# Fitting a helical minibinder to a DUF2383 protein

The surface covered by this binder is a long, mostly helical face of a DUF2383 domain-containing protein from Xanthocytophaga. Nonpolar side chains lie toward both ends, with arginines, lysines and a few acidic residues between them. The binder is an 83-residue miniprotein that meets this face with its second and third helices.

Target sequence: METMNLTSSVPSSETTDHTLTPLTEVMDLHKIRAALYTKIAATTDDSLMKTFFQRMATSSRRFRTELTLFSGKSSDMITEKVIKRIENIWSDAGQYLQQNNMAGLLQTWNLLEEVMIDAYLKVAANSGVRGNFRKVILKQIDSIRKDRNVYRFVESIFLQKMQPTA

Starting binder sequence: MDFEEALRRIERRSPSAAAGELERLLEELERVEEKLEEELYELLDGDDDDDYEAFEKIDELFDENFDVFDLVFVYAVSLRLEA

Modelled complex:
């Protein structure tokens, strides 16, 4: 039996509908986050920046995989709403990659991490998110926030060292 | 890999030698993470209804690896910027 008629669509009135919709957004964003950070890691010659973005890409793959425990199914397609939400971030990152502009890429990272946190908060606000599902969501949010706090410190130091003198 | 022993060995080295060792440690932490990712995928791809306890064990190893990664990364950046 074929269970992967993803875009032709299961009816939206299923009992888990609200939980699945916000969860699908987070999962779509993780596909984009992993793809972008993999590209950034491949482009940079700085071993620490490469390792940093590789770790973030791996975190997205891990988190998306963990969420399949609760989603039941995953889609290869990214929803129109998610594409619209991040298209400017993606476009700007592409230009920064072509320019080898690491400061721009770190700013891109900052923006995407805020989008991720906002998307997770929408999942956590849903009354259907409880039990083991809630435990996983809250751990993933905490991980992203912890990395972001460490990263803002590192970002400040690194950008200060990388800026040309006036 | 015994991360505590690796860190103790690195702390005994000079700052310049420590920078190279920290970068190697970051690469090894990433390899461990990739292995954990494979194990997670295989676990969740199976049909075993008892997967949550095994998932929690793998997830805890991820968390330990991430905590060590953060410490090592901040130290490596700090040494780089002091040089």
């Amino acid at each position: 039996m074929e269970t992967m008629n993803l875009t032709s669509s299961v009816p939206s009135s299923e009992t888990t509908d609200h939980t699945l919709t916000p969860l699908t957004e987070v999962m779509d964003l993780h596909k984009i986050r992993a793809a972008l950070y993999t590209k950034i890691a491949a482009t940079t010659d700085d071993s620490l920046m490469k390792t940093f973005f590789q770790r973030m890409a791996t975190s997205s793959r891990r988190f998306r995989t963990e969420l399949t425990l609760f989603s039941g199914k995953s889609s290869d397609m990214i929803t129109e709403k998610v594409i619209k939400r991040i298209e400017n971030i993606w476009s700007d990152a592409g230009q920064y990659l072509q320019q080898n502009n690491m400061a721009g890429l770190l700013q891109t990272w900052n923006l995407l991490e805020e989008v991720m946190i906002d998307a997770y908060l929408k999942v956590a606000a849903n009354s259907g998110v409880r039990g083991n599902f809630r435990k996983v969501i809250l751990k993933q949010i905490d991980s992203i926030r912890k990395d972001r706090n460490v990263y803002r410190f590192v970002e400040s130091i690194f950008l200060q060292k990388m800026q040309p003198t006036a | 890999m015994d991360f505590e022993e690796a860190l103790r060995r690195i702390e005994r080295r000079s700052p310049s030698a420590a920078a190279g060792e920290l970068e190697r440690l970051l690469e090894e932490l990433e390899r461990v993470e990739e292995k954990l990712e494979e194990e997670l995928y295989e676990l969740l791809d199976g049909d075993d209804d008892d997967d949550y306890e095994a998932f929690e064990k793998i997830d805890e190893l991820f968390d330990e690896n991430f905590d060590v990664f953060d410490l090592v990364f901040v130290y490596a950046v700090s040494l780089r910027l002091e040089a």

Each design makes one substitution in the incumbent, the best binder so far. Every gain, loss or lack of change described here, like every structure, is a computational estimate rather than a measurement.

## Design 1: alanine 76 to glutamate

The substitution modeled here is alanine 76 to glutamate, and it appears to impair binding severely. Ala76, on the binder's third helix, rests against the target's Leu48. The variant cannot be placed reliably on the target, so its contacts are unknown, but a larger, charged side chain probably fits poorly beside leucine. The starting binder remains the incumbent.

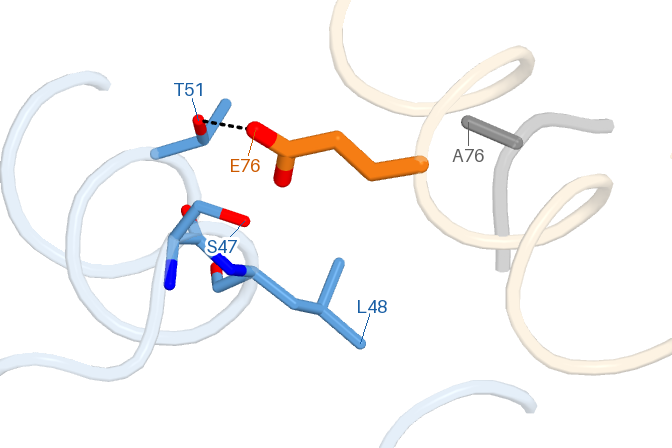
Alanine 76 to glutamate near target Ser47, Leu48 and Thr51, with the old side chain gray, the new one orange and target residues blue. Only one of the repeated predictions is pictured each time, with dashes for its possible hydrogen bonds; the description keeps to bonds found in a majority of the models.

## Design 2: tyrosine 52 to glutamate

The predicted consequence of tyrosine 52 to glutamate is greatly weakened binding. Tyr52, early in the third helix, lies against target Leu69 and Asn132. Again no dependable complex emerges. One possible cause is the extra negative charge directly after a run of binder aspartates. Tyrosine stays.

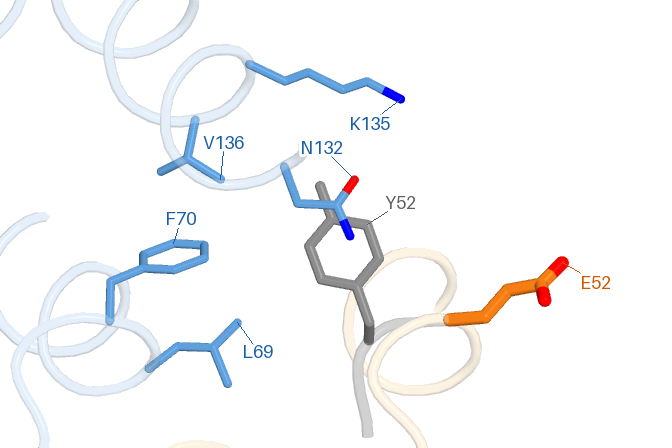
Tyrosine 52 to glutamate, overlaid on the earlier design's pose, with target Leu69, Phe70 and Asn132.

## Design 3: tyrosine 52 to proline

The tyrosine 52 to proline variant is expected to bind less tightly than the incumbent. Proline gives up the contacts with target Leu69 and Asn132. Some packing is gained nearby, but salt bridges disappear from binder Glu56 to target Lys135 and from binder Asp63 to target Arg62. Proline's constrained backbone may disturb how the helix sits, and the substitution is dropped.

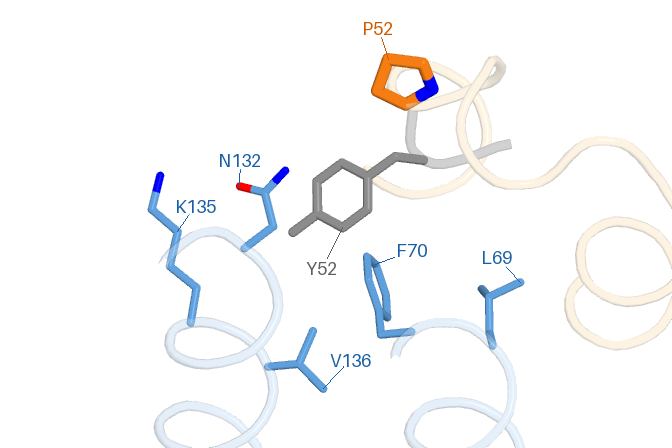
Tyrosine 52 to proline, with target Leu69, Asn132 and Lys135.

## Design 4: leucine 81 to alanine

Introduced into this binder, leucine 81 to alanine is a predicted improvement for binding. At the far end of the third helix, alanine still reaches target Ile157, as leucine did. Elsewhere, binder Tyr52 gains a hydrogen bond to target Asn132 and binder Phe55 meets target Phe70, while the salt bridge to target Lys135 is lost. The helix may settle a little differently, although the local contact does not explain the gain. This design becomes the incumbent.

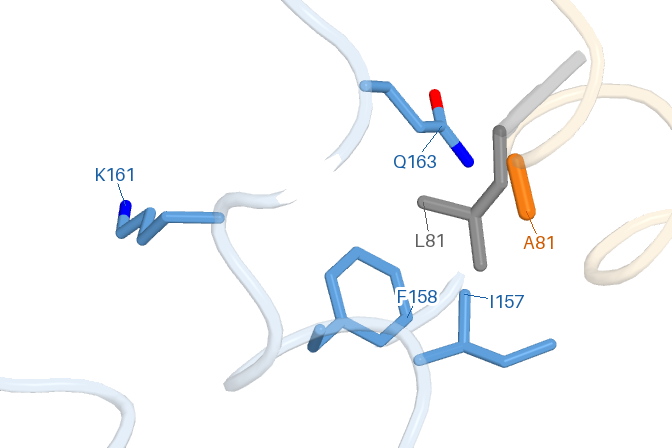
Leucine 81 to alanine, with target Ile157, Phe158 and Lys161.

## Design 5: phenylalanine 69 to histidine

Modeled next is phenylalanine 69 to histidine, which appears to enhance binding. Phe69, midway along the third helix, touches target Thr51 and Arg55, whereas histidine keeps only Arg55. Packing is gained at target Leu69 and Thr58, while binder Asp70 and Ala76 part from target Val150 and Leu48, respectively. A smaller, more polar ring plausibly suits a site bordered by threonine and arginine. His69 joins Ala81 in the incumbent.

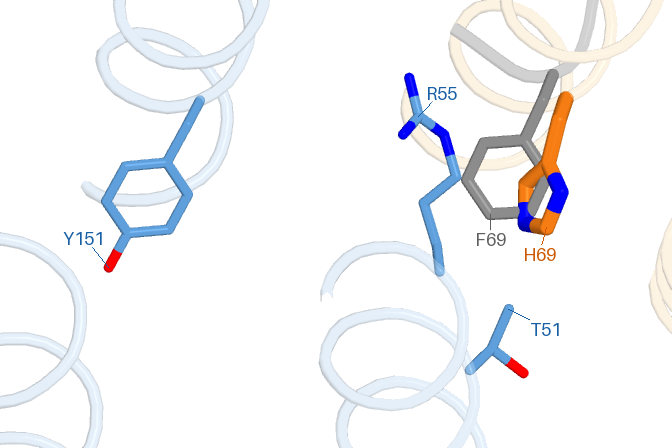
Phenylalanine 69 to histidine, with target Thr51, Arg55 and Tyr151.

## Design 6: valine 74 to leucine

The computed consequence of valine 74 to leucine is preserved binding. Val74, on the third helix, leans on target Phe153, and the longer leucine reaches target Val150 as well. Either aliphatic side chain seems adequate for this nonpolar patch, and the added contact brings no clear benefit. The incumbent keeps valine.

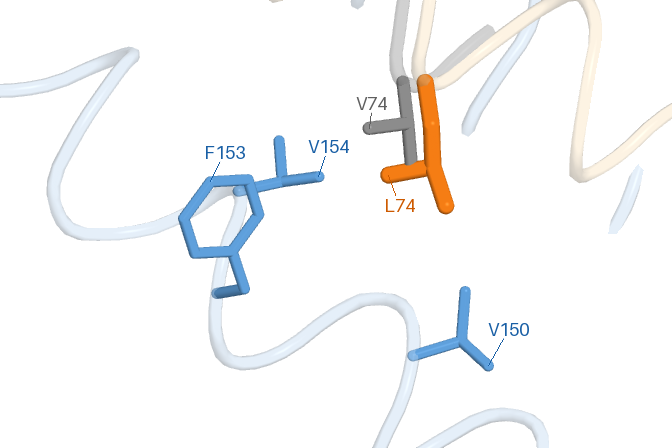
Valine 74 to leucine, with target Val150, Phe153 and Val154.

## Design 7: serine 78 to arginine

The serine 78 to arginine variant is predicted to bind about as well as the incumbent. Ser78, late in the third helix, only grazes target Phe153. Arginine lies against that ring, and binder Val77 now meets it too. The cost of ordering a long, flexible side chain may cancel the extra packing. Serine is retained.

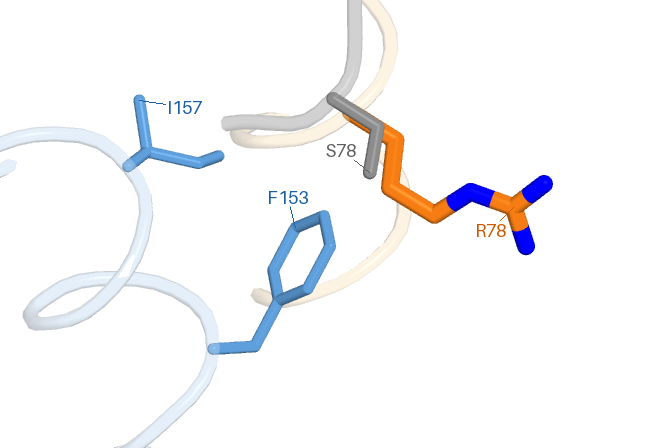
Serine 78 to arginine, with target Phe153 and Ile157.

## Design 8: alanine 81 to leucine

Introduced into the incumbent, alanine 81 to leucine is a neutral change for predicted binding. In this comparison Ala81 makes a backbone hydrogen bond to target Lys161. Leucine instead contacts target Ile157, while binder Val77 loses touch with target Val154. Because this reverses design 4 at no clear cost, alanine's advantage may depend on the rest of the sequence, which now includes His69. Ala81 stays.

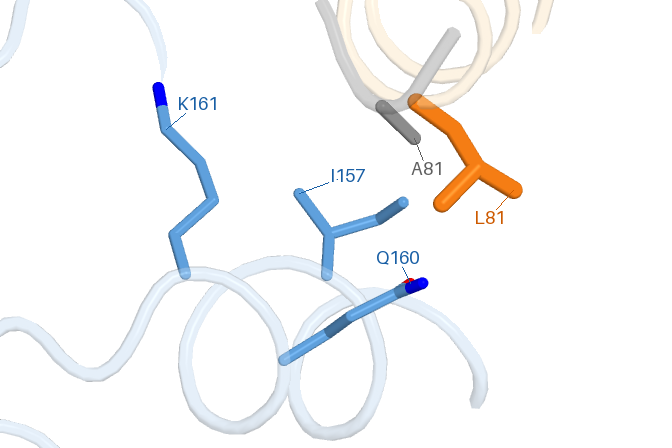
Alanine 81 to leucine, with target Ile157, Gln160 and Lys161.

## Design 9: glutamate 23 to lysine

Here the modeled substitution is glutamate 23 to lysine, and it appears to impair binding. Glu23, on the second helix, makes only light contact with target Ser47, and lysine finds no lasting partner. Packing also shifts around target Val150, Phe153 and Val154. So faint a contact hardly explains the loss, although the target's Ser47 begins a helix, where negative charge is generally favored over positive. Glutamate is kept.

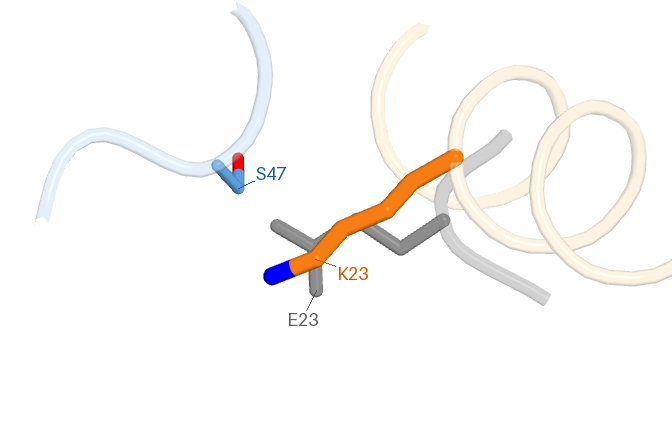
Glutamate 23 to lysine, with target Ser47.

## Design 10: tyrosine 75 to arginine

The predicted consequence of tyrosine 75 to arginine is strengthened binding. Neither residue makes persistent contact with the target from this third-helix position. Elsewhere, binder Glu33 gains packing and a hydrogen bond with target Thr58, and binder Asp70 regains target Val150. The hydrogen bond to target Asn132 is lost, as is the contact of binder Val77 with target Val154.

The effect is presumably indirect: arginine favors helices and may ease charge repulsion within this very acidic binder. Arg75 is carried forward with His69 and Ala81.

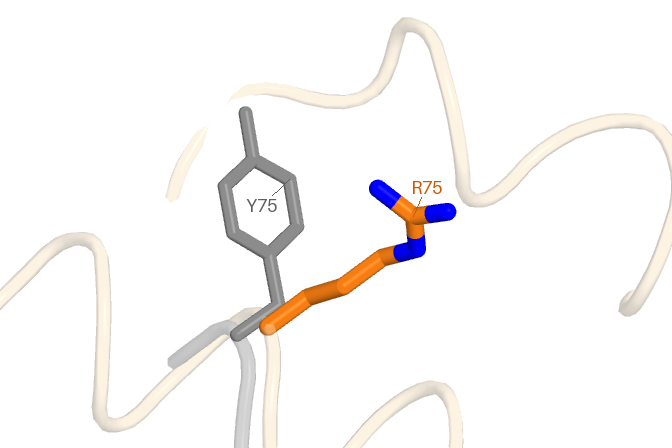
Tyrosine 75 to arginine, with no target residue close enough to be drawn.

## Design 11: aspartate 63 to leucine

The aspartate 63 to leucine variant is expected to bind far less tightly than the incumbent. Asp63, on the third helix at the center of the interface, forms salt bridges with target Arg62 and Lys139. Leucine merely brushes the lysine, and the binder also loses hydrogen bonds to target Thr58 and Arg62 and a contact with target Thr51. The likely cause is that a nonpolar group cannot compensate the positive charges gathered here. Aspartate remains.

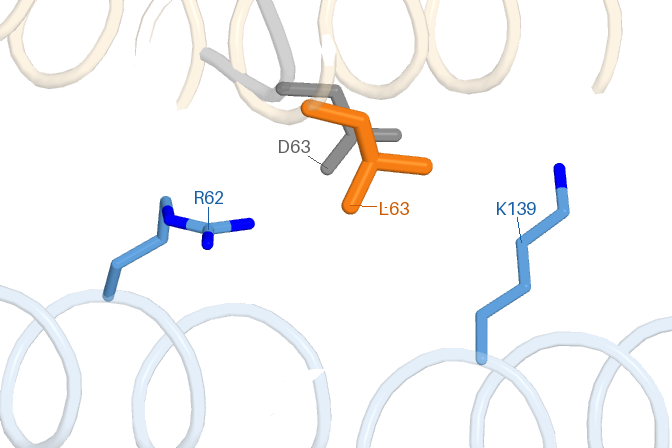
Aspartate 63 to leucine, with target Arg62 and Lys139.

## Design 12: phenylalanine 73 to serine

In this binder, phenylalanine 73 to serine is a predicted setback for binding. Phe73 projects from the third helix into a nonpolar cluster of target Leu48, Phe52 and Val154. Serine only skims target Thr51 and Tyr151. New hydrogen bonds form from other binder residues to target Thr51 and Asn132, while binder Leu26 and Glu33 lose contacts. The polar gains apparently cannot replace a buried aromatic ring, and phenylalanine stays.

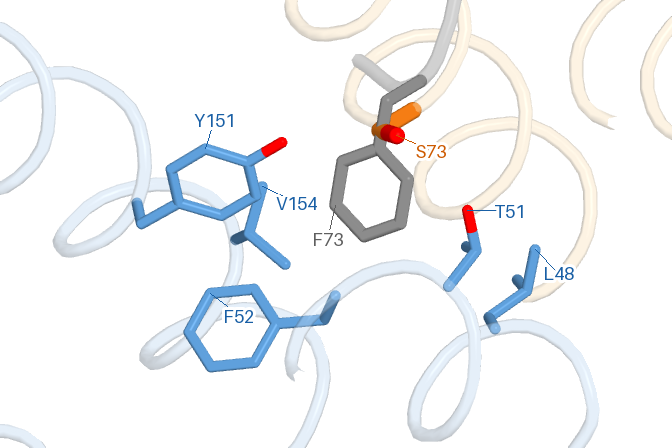
Phenylalanine 73 to serine, with target Leu48, Thr51, Phe52, Tyr151 and Val154.

## Design 13: aspartate 67 to glutamate

When aspartate 67 to glutamate is modeled, binding appears essentially unaffected. Asp67, on the third helix, forms a salt bridge with target Lys146, which glutamate scarcely contacts. Either that bridge contributes little or a negative charge in the vicinity is enough. The incumbent is unchanged.

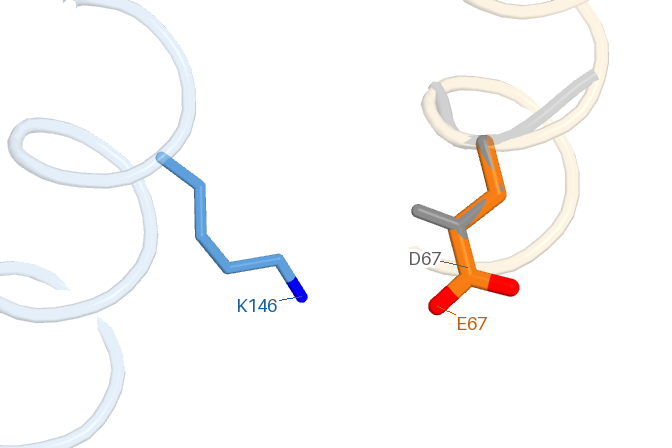
Aspartate 67 to glutamate, with target Lys146.

## Design 14: tyrosine 52 to glutamate

The computed consequence of tyrosine 52 to glutamate, now made in the current incumbent, is weakened binding. Tyrosine here sits against target Phe70 and Asn132, whereas glutamate has only a glancing contact with Asn132. Binder His69 gains target Thr51, and binder Phe62 loses target Thr58. The penalty is milder than in design 2, but its recurrence suggests that an acid suits this position poorly. Tyrosine is kept.

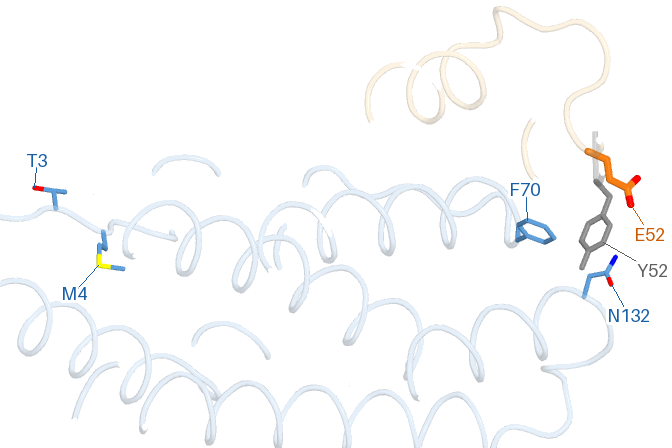
Tyrosine 52 to glutamate, with target Thr3, Met4, Phe70 and Asn132.

## Design 15: histidine 69 to phenylalanine

The histidine 69 to phenylalanine variant is predicted to bind less tightly than the incumbent. Phenylalanine keeps target Arg55 and recovers target Thr51, and some contacts appear elsewhere, but binder Glu33 and Phe62 both let go of target Thr58. This agrees with design 5 and supports the inference that the smaller, polar ring fits better despite touching less of the target. His69 stays.

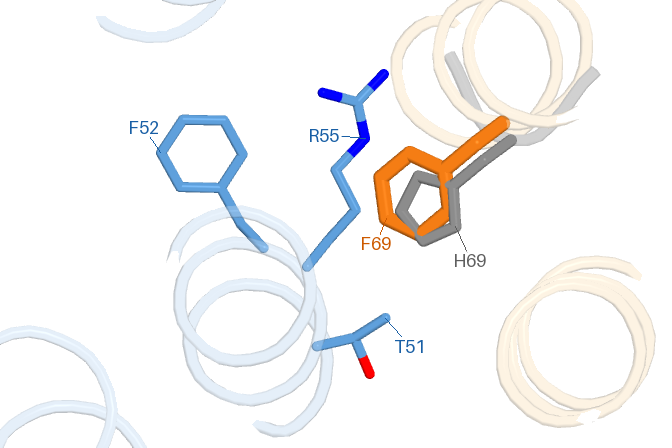
Histidine 69 to phenylalanine, with target Thr51, Phe52 and Arg55.

## Design 16: tyrosine 52 to arginine

Placed in this binder, tyrosine 52 to arginine is computed to be neutral for binding. Arginine holds neither of tyrosine's contacts, with target Phe70 and Asn132, and binder Phe62 parts from target Thr58. The aromatic contacts therefore seem dispensable, and the earlier losses at this position more likely reflect glutamate's charge and proline's backbone. The incumbent retains tyrosine.

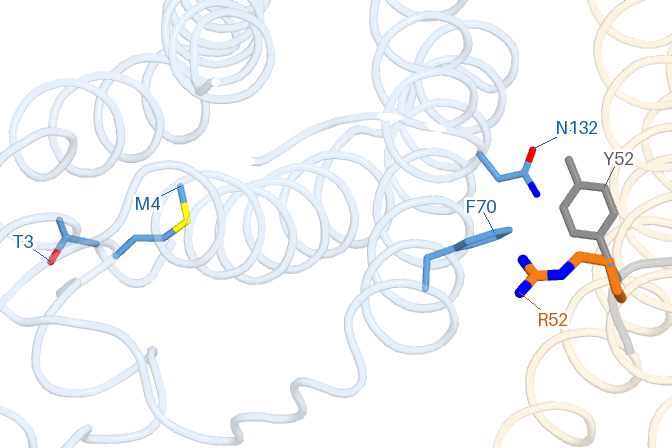
Tyrosine 52 to arginine, with target Thr3, Met4, Phe70 and Asn132.

## Design 17: aspartate 70 to phenylalanine

The case modeled here is aspartate 70 to phenylalanine, and it appears to impair binding. Asp70, on the third helix, forms a salt bridge with target Arg55 and touches target Val150, though it lies near the like charge of target Asp147. Phenylalanine fits against the target's Arg55, Lys146 and Val150, and other binder residues gain hydrogen bonds to that arginine, but binder Leu26 and Glu33 lose their contacts. The ion pair seems worth more than the added packing and the relief of repulsion together. Aspartate is retained.

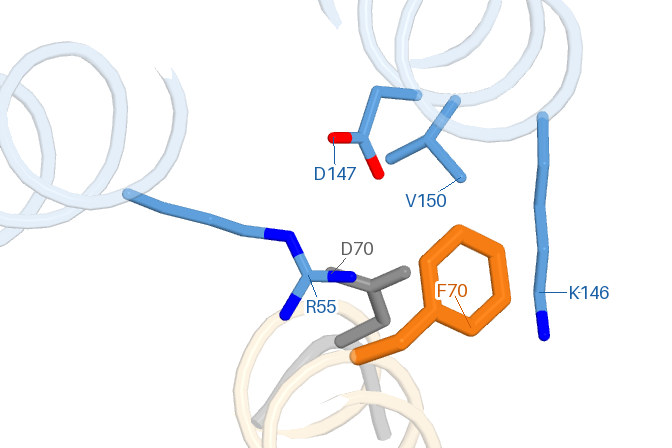
Aspartate 70 to phenylalanine, with target Arg55, Lys146, Asp147 and Val150.

## The final binder

The best overall is design 10, which combines leucine 81 to alanine, phenylalanine 69 to histidine and tyrosine 75 to arginine. It is predicted to bind far better than the starting binder, and its interface is modeled with confidence.

Final binder sequence: MDFEEALRRIERRSPSAAAGELERLLEELERVEEKLEEELYELLDGDDDDDYEAFEKIDELFDENFDVHDLVFVRAVSLRAEA

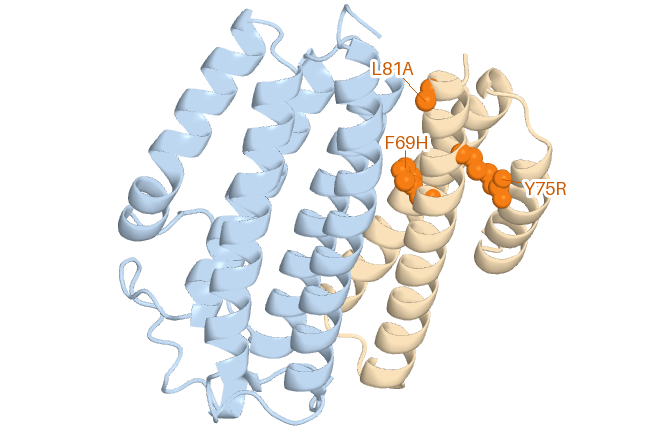
The final complex, with the target pale blue, the binder pale orange and the side chains that differ from the start as orange spheres.

## What this target wants from a binder

The predictions favor acidic side chains facing the basic middle of the site: binder Asp63 against target Arg62 and Lys139, and binder Asp70 against target Arg55. Beside these, they favor a large nonpolar residue, binder Phe73, against target Leu48, Phe52 and Val154. Binder Leu40, Leu44, Phe55, Phe62 and Phe66 supply further packing, and Glu37 and Asp59 further salt bridges, although no substitution tests them.

Around this core, the predictions prefer histidine to phenylalanine at binder position 69, and arginine to tyrosine at position 75, outside the contact surface. Alanine at 81 helps in one background and matches leucine in another. Positions 67, 74 and 78 tolerate the alternatives tried, and position 52 accepts tyrosine or arginine.

The changes they disfavor in the binder are nonpolar replacements for Asp63 or Asp70, a small polar residue at 73, glutamate at 52 or 76, proline at 52 and lysine at 23. On this surface, predicted binding depends more on matching the local charge and polarity than on adding contacts.